# Tuning a minibinder against an archaeal 2-phospho-L-lactate guanylyltransferase

The target, an archaeal 2-phospho-L-lactate guanylyltransferase or possibly one domain of it: MDPDNNGFIGSEGQVGRRYPEAGGDSLTGNLAIIPVKGLVESKSRLARSLSPEDKEKLILALLEDVLAAVKESQLFSRVLVVSPDPNVEKEANLPHGTFLHQEGQGLNAGIRQSTLFAMREKASSVAVLLADIPMLEPRDLKELYSVGGPAEKVILAPSMKGGTNVMVREPPNIIAPAYGRWSFSTHLRAAQKTGFAVYSISNPRLSFDVDTLEDLIALARKDPHGKTRTAKCLQEMTLLHVLARSSK

The starting binder, 64 residues long: EPTVIFKITRKRLPGGGAVNEIEIRMRRGTVTDEELKRFYQRIRKAFMAALDFADETRFILSLD

Predicted starting complex, target first:
Amino acid sequence: MDPDNNGFIGSEGQVGRRYPEAGGDSLTGNLAIIPVKGLVESKSRLARSLSPEDKEKLILALLEDVLAAVKESQLFSRVLVVSPDPNVEKEANLPHGTFLHQEGQGLNAGIRQSTLFAMREKASSVAVLLADIPMLEPRDLKELYSVGGPAEKVILAPSMKGGTNVMVREPPNIIAPAYGRWSFSTHLRAAQKTGFAVYSISNPRLSFDVDTLEDLIALARKDPHGKTRTAKCLQEMTLLHVLARSSK
Amino acid sequence: EPTVIFKITRKRLPGGGAVNEIEIRMRRGTVTDEELKRFYQRIRKAFMAALDFADETRFILSLD
């Protein structure tokens, strides 16, 4: 007995929640979703090394690096930042219609909610991009979308730590999100079970996510001239600490 | 260094078994033969661990 074709089939839950206003046209195309836990909840492993203010600046810089690459790629008809924390919209100065308020808790709840939004908007694909891959470039996204093949597919970009830094689903509900520890293997197995095409794309930029102090040190080596907003932010923090010590 | 793209499919054999097939696409140029061999060995090990059981796993290298 073969396993059945278990793509994620979202239910049409009725919720009285606010959504970003849909455009006047029925828009089709690729939707980008960038889930963010929140300015306090994100990057908790850095909270022991950074002040809350410095951590917030870093989280915003990481988000800005990903948003810039997404925008410059010109691949997406819509880009949504999804978060339960309204301060993400405010502090990142997100344009109207770019923020989706998340109703449920956790990364997967936000991605599921965004997937339902994408289905209502008739998006052909959804790319989930984590907001902690500062070396992402537009060419990486163009390569993801150039894999070709059949219309039904999953494209994964693994984290060097066993997670999933980018997941493209075509159609948006082809598999359920299963973000968490070792999620690359979980997503790969789920995609394989659908019988549809599964692609994995890897390079040093796509695989490098920032979560710990050690990752920040690695970023400083990878981007010594501060081309990313994140590395530039880190250099400015470091310079301030050196100057403060020298005045003593 | 280079971007590597993997296409993963699962195929049925005429005799009823299953094959996992991994096509590896990468750009030619900056990769030495030794680097490619080490990359292949790492990738083969990783995919053998991550995929569902199959009677055979095939790796197909495509350079561009």

Every structure and binding effect here is calculated, and none is measured.

The site centers on target strand V198–S202, with L188, R189 and Q192 on a helix to one side and E143 and V147 on another. The binder's first strand pairs with this strand through backbone hydrogen bonds. Each candidate is made from the best design so far, the parent, and mutations always refer to the binder.

## V4I

V4, on the first strand, shares a backbone hydrogen bond with target S202. Would isoleucine make predicted binding worse or better?

Result: Neither. I4 keeps the bond, which needs no side-chain atoms, and both residues are β-branched and suit a strand. The parent stays.

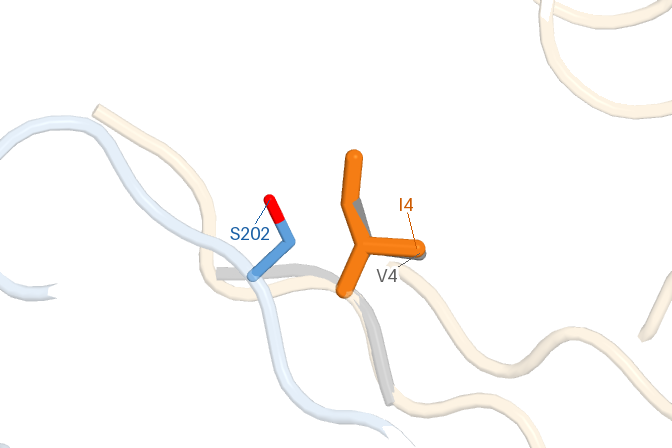
V4I beside target S202, with the old side chain gray, the new one orange and target residues blue. These views use one predicted model apiece and draw its polar contacts as dashes; the text follows the consensus of the predictions, so the two can differ.

## T3N/N20S/A50Q

T3 hydrogen-bonds to target E143 and N203, second-strand N20 to Q192, and the backbone of helical A50 to R189. Can this candidate out-bind the parent?

Result: No, it is predicted to fall short, and the model cannot place it reliably. Disturbed hydrogen bonds may contribute, but no single mutation can be blamed.

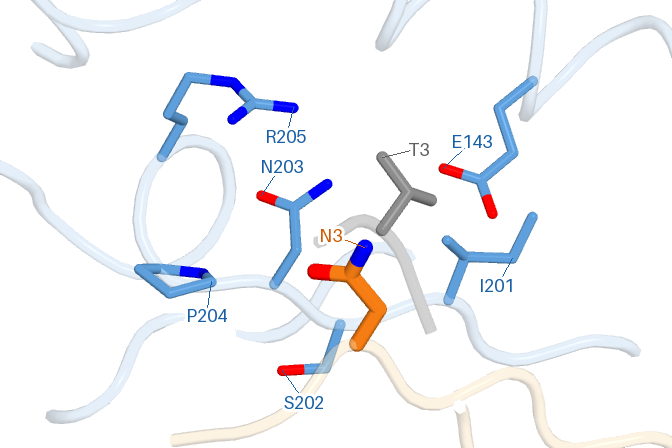
T3N with target E143 and I201–R205.

## K7P/R12E/N20A

K7 lies against target Y199, R12 has no lasting contact, and N20 bonds to Q192. How does this set rate for predicted binding?

Result: Harmful, most likely, with no dependable binding arrangement. Proline is a natural suspect because it distorts strands, though alanine also cannot make N20's side-chain hydrogen bond.

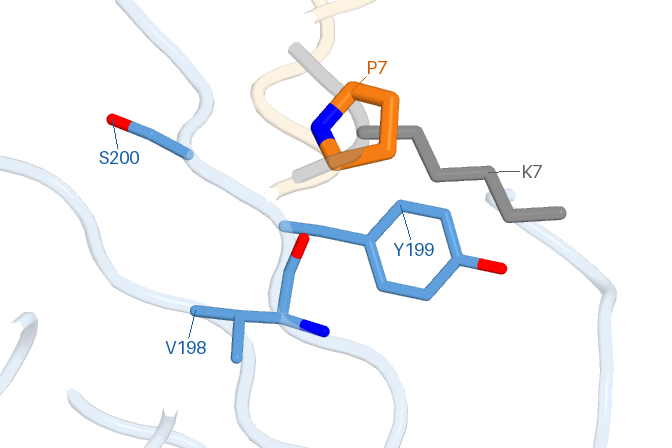
K7P near target V198–S200, the variant overlaid on the parent's pose.

## K7N/I8Y/R10M

Along the first strand, K7 meets target Y199 and R10 grazes Q192. I8 nestles against L188, V198 and Y199, pairing its backbone with V198. Would these mutations weaken or strengthen modelled binding?

Result: Weaken it, and the binder's placement becomes uncertain. Tyrosine may be too bulky for I8's niche, although its effect is not isolated.

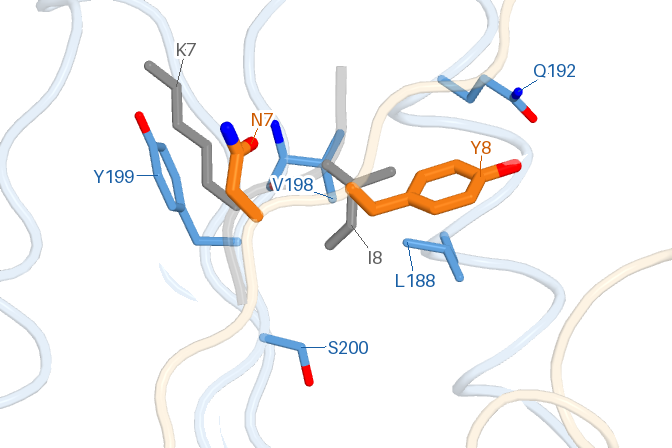
I8Y and K7N with target L188, Q192 and V198–S200.

## P2L/V4H/I8Q

P2, in the opening loop, brushes target S202 and N203, while V4 and I8 pair with the target strand. Can this combination beat the parent?

Result: No, computed binding is weaker and no convincing complex emerges. Polar glutamine plausibly suits the greasy L188 and V198 poorly, but either accompanying mutation could matter.

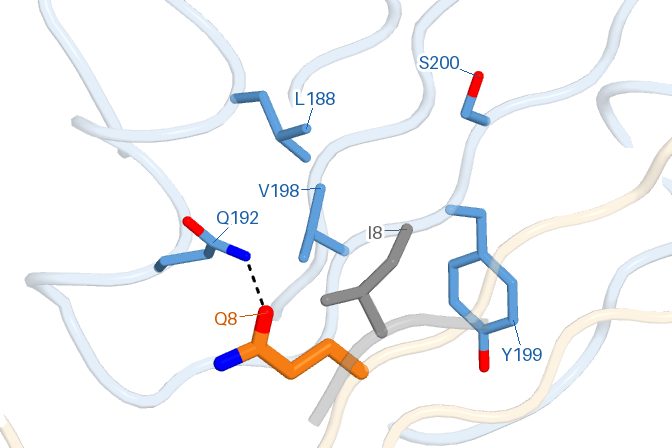
I8Q near target L188, V198 and Y199.

## I8V

This takes one carbon from the side chain touching target L188, V198 and Y199. How does it rate for predicted binding?

Result: Neutral, most likely. V8 keeps the L188 contact and the backbone bond to V198, but loses its packing against V198 and Y199. A compact hydrophobic residue seems sufficient. The parent retains I8.

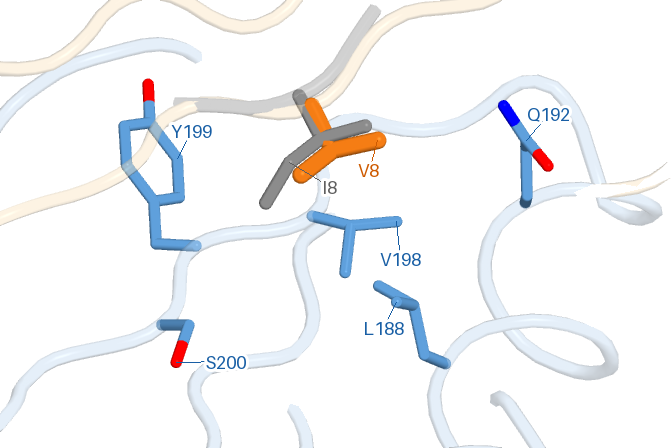
I8V near target L188, V198 and Y199.

## D52K

D52, in a loop after the helix, forms a salt bridge with target R189. Would lysine make predicted binding worse or better?

Result: Worse, with no trustworthy pose. The mutation puts a positive charge beside R189 and near target K193, so repulsion is a reasonable inference.

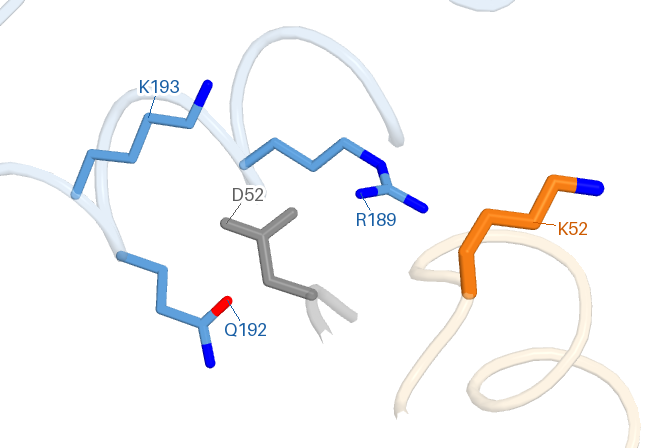
D52K with target R189, Q192 and K193, the variant overlaid on the parent's pose.

## R27K/F39Y/I43Q

Second-strand R27 makes a salt bridge with target E143, while helix residues F39 and I43 have no consistent target contact. Can this candidate outdo the parent?

Result: Yes, it is predicted to bind better, and all three mutations carry forward into a new parent. K27 only skims E143, and Y39 and Q43 lightly touch S202. More polar helix residues may suit that serine, but such faint contacts do not explain the gain or identify its source.

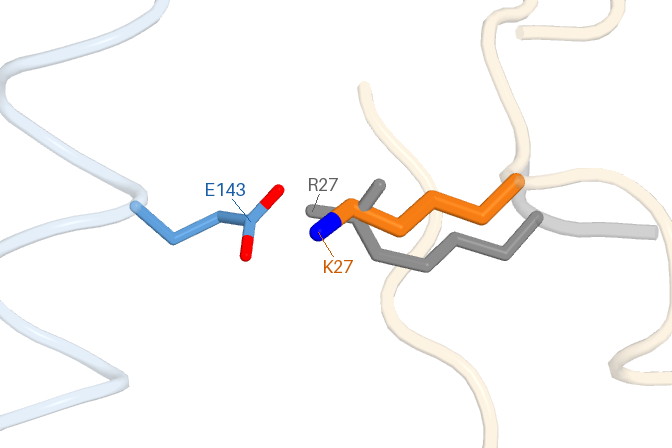
R27K beside target E143.

## I5S

First-strand I5 rests against target V147 and I201. How does serine rate for predicted binding?

Result: Very harmful, most likely, and the model finds no reliable fit. Small, polar serine probably leaves this hydrophobic patch unfilled.

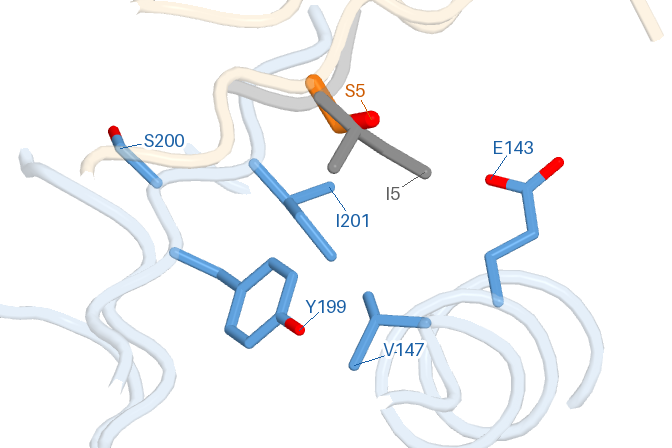
I5S near target E143, V147 and I201.

## F6L/F47L/D52E

F6 pairs with and leans on target S200. In this parent, helical F47 touches F184, L188 and S200, while D52 bridges to R189 and bonds through its backbone to Q192. Would these mutations lower or raise computed affinity?

Result: Neither, so the parent stands. L6 preserves both S200 interactions, L47 loses steady contact, and E52 keeps only the Q192 bond. Binder I8 gains packing against L188. Losses and gains may cancel, but the R189 salt bridge appears dispensable here.

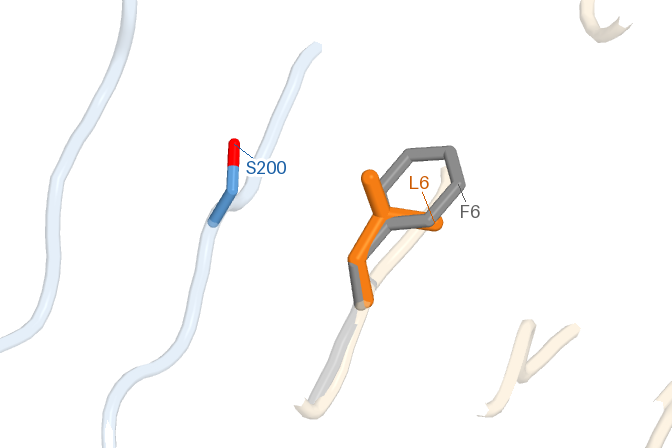
F6L beside target S200.

## E1D/V4W/A50D

E1, at the binder's tip, grazes target P204, V4 pairs with S202, and A50 sits against S185. Can this candidate bind more tightly than the parent?

Result: No, the prediction is weaker binding with an unresolved pose. Bulky tryptophan or a charge in alanine's close quarters could each be responsible.

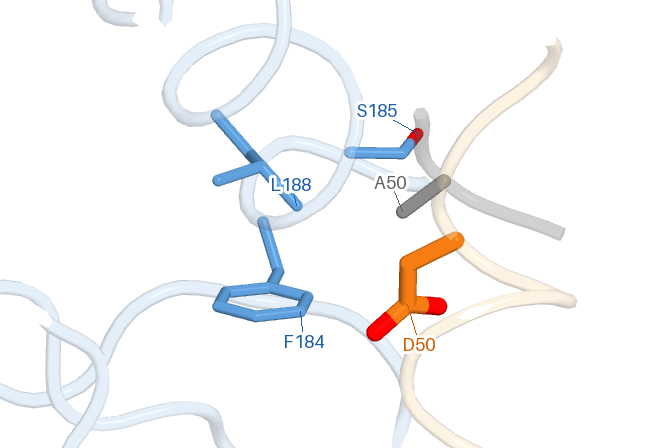
A50D with target F184, S185 and L188, the variant overlaid on the parent's pose.

## I5K

Lysine offers a long carbon chain with a charged tip where I5 meets target V147 and I201, near acidic E143. How does it rate for predicted binding?

Result: Severely harmful, most likely, with no credible placement. Any attraction to E143 apparently cannot make up for lost hydrophobic packing.

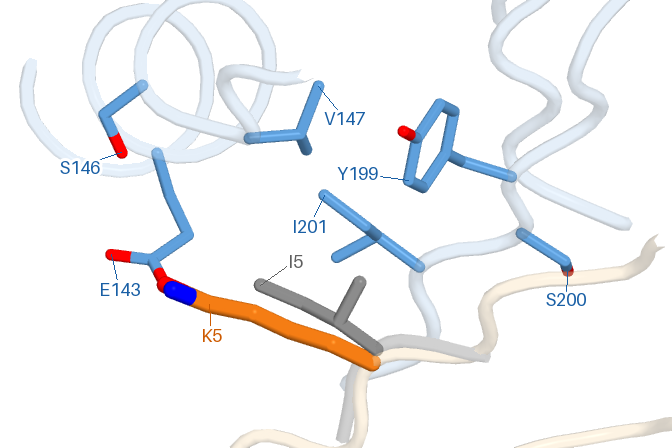
I5K near target E143, V147 and I201.

## E1R/K27G/L51R

All three original residues touch the target lightly: E1 at P204, K27 at E143, and loop residue L51 at L188 and Q192. Would this set make modelled binding worse or better?

Result: Much worse, and the complex is poorly defined. The arginines add positive charge near target R205 and R189, and glycine may loosen the second strand. These possibilities cannot be separated.

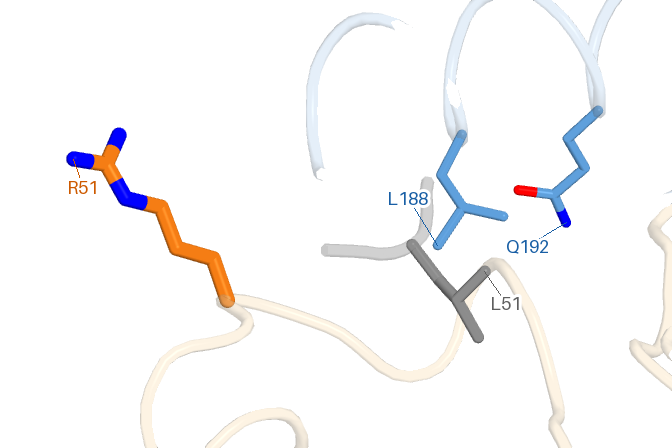
L51R with target L188 and Q192, the variant overlaid on the parent's pose.

## I5E

Now a negative charge replaces the isoleucine against target V147 and I201. Can it out-bind the parent?

Result: No, it is predicted to fall far short, again without a secure pose. Serine, lysine and glutamate all fare badly here, which points to the missing hydrophobic side chain as the shared cause.

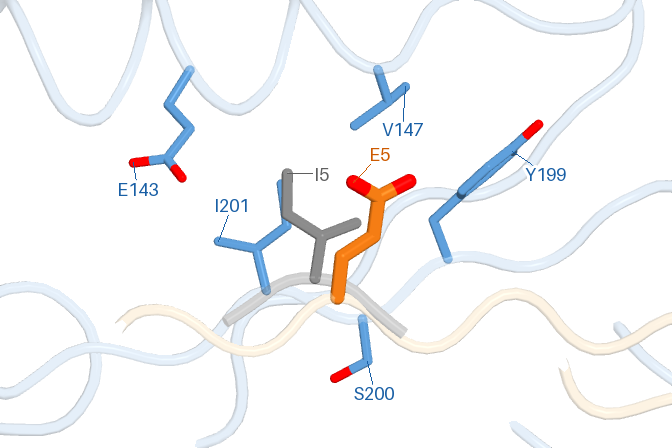
I5E near target E143, V147 and I201.

## Q43E

Q43, on the helix, just reaches target S202. How does glutamate, similar in shape but charged, rate for predicted binding?

Result: Neutral, most likely. E43 keeps the same faint contact, suggesting that the amide is not essential. Q43 stays in the parent.

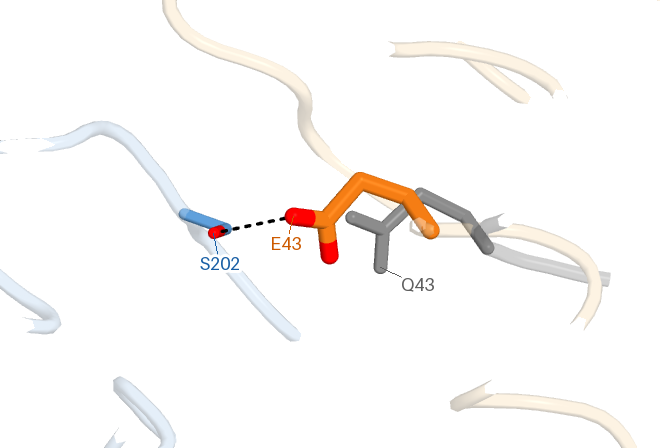
Q43E beside target S202.

## V4N/R10S/A50S

V4 pairs with target S202, R10 brushes Q192, and A50 lies against S185. Would three small polar replacements hurt or help computed binding?

Result: They hurt it greatly, leaving no believable binding mode. Asparagine favors strands less than valine, and serine favors helices less than alanine, so the binder's shape may suffer. No one mutation is singled out.

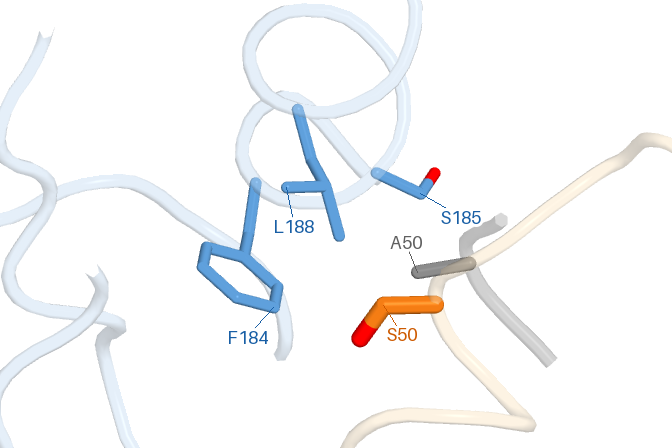
A50S with target F184, S185 and L188, the variant overlaid on the parent's pose.

## F47I

F47 projects from the helix onto target F184, L188 and S200. Can isoleucine here outperform the parent?

Result: Yes, by a wide predicted margin, and this becomes the parent. I47 touches only F184, but binder P2 now meets P204, I5 reaches E143, and I8 settles against L188. T3 gives up its E143 packing and N203 hydrogen bond.

Removing the ring may let the binder seat better. Size alone is a doubtful explanation, since leucine brought no net gain alongside F6L/D52E. Isoleucine's shape may matter, or those companions may have masked a benefit.

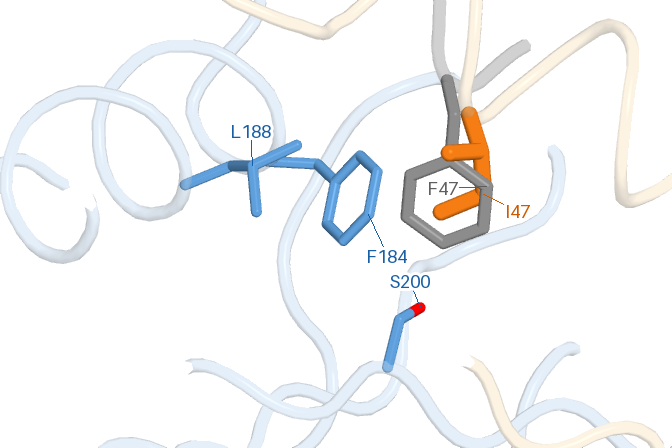
F47I with target F184, L188 and S200.

## E1D

In this parent, E1 lies against target P204 and R205. How does the shorter aspartate rate for predicted binding?

Result: Neutral, most likely. D1 forms a salt bridge with R205 in place of that packing, perhaps an even trade at an exposed chain end. The parent keeps E1.

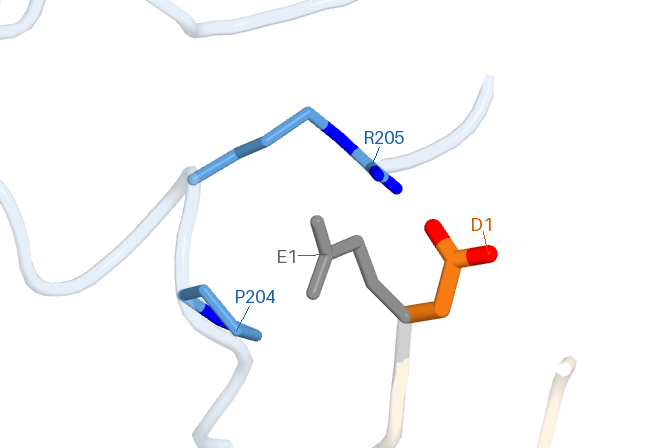
E1D beside target P204 and R205.

## What this target wants

The best design carries R27K/F39Y/I43Q/F47I and, in a confidently modelled complex, is predicted to bind far better than the start: EPTVIFKITRKRLPGGGAVNEIEIRMKRGTVTDEELKRYYQRQRKAIMAALDFADETRFILSLD

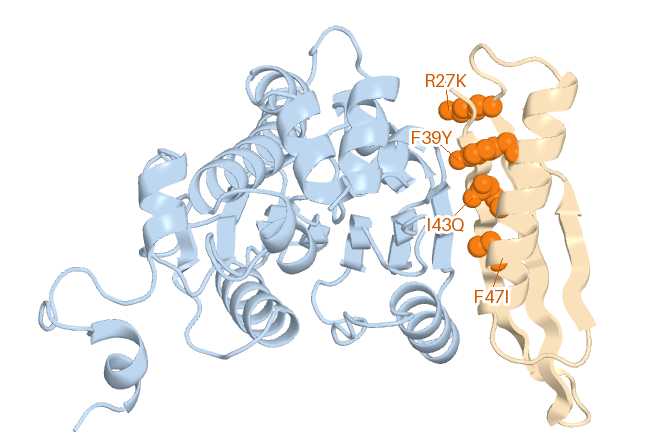
The final complex, target pale blue and binder pale orange, with side chains that differ from the start as orange spheres.

The predictions favor a regular first strand, with binder positions 4, 6 and 8 paired to target S202, S200 and V198. Valine or isoleucine serves at 4 and 8. The clearest side-chain preference is hydrophobic I5 against target V147 and I201.

On the binder's helix, they favor isoleucine over phenylalanine at 47, against target F184, with small A50 retained beside S185. In the final model, binder Y39 hydrogen-bonds to the backbone of target N203, K27 forms a salt bridge with E143, and N20 bonds to Q192, though none is tested alone. Position 43 accepts glutamine or glutamate, and position 1 either acid.

The predictions argue most firmly against polar or charged residues at 5 and lysine at 52, near target R189. More tentatively, since the evidence comes from combined mutations, they disfavor proline in the pairing strand, bulky or polar residues at 4 and 8, and replacing A50.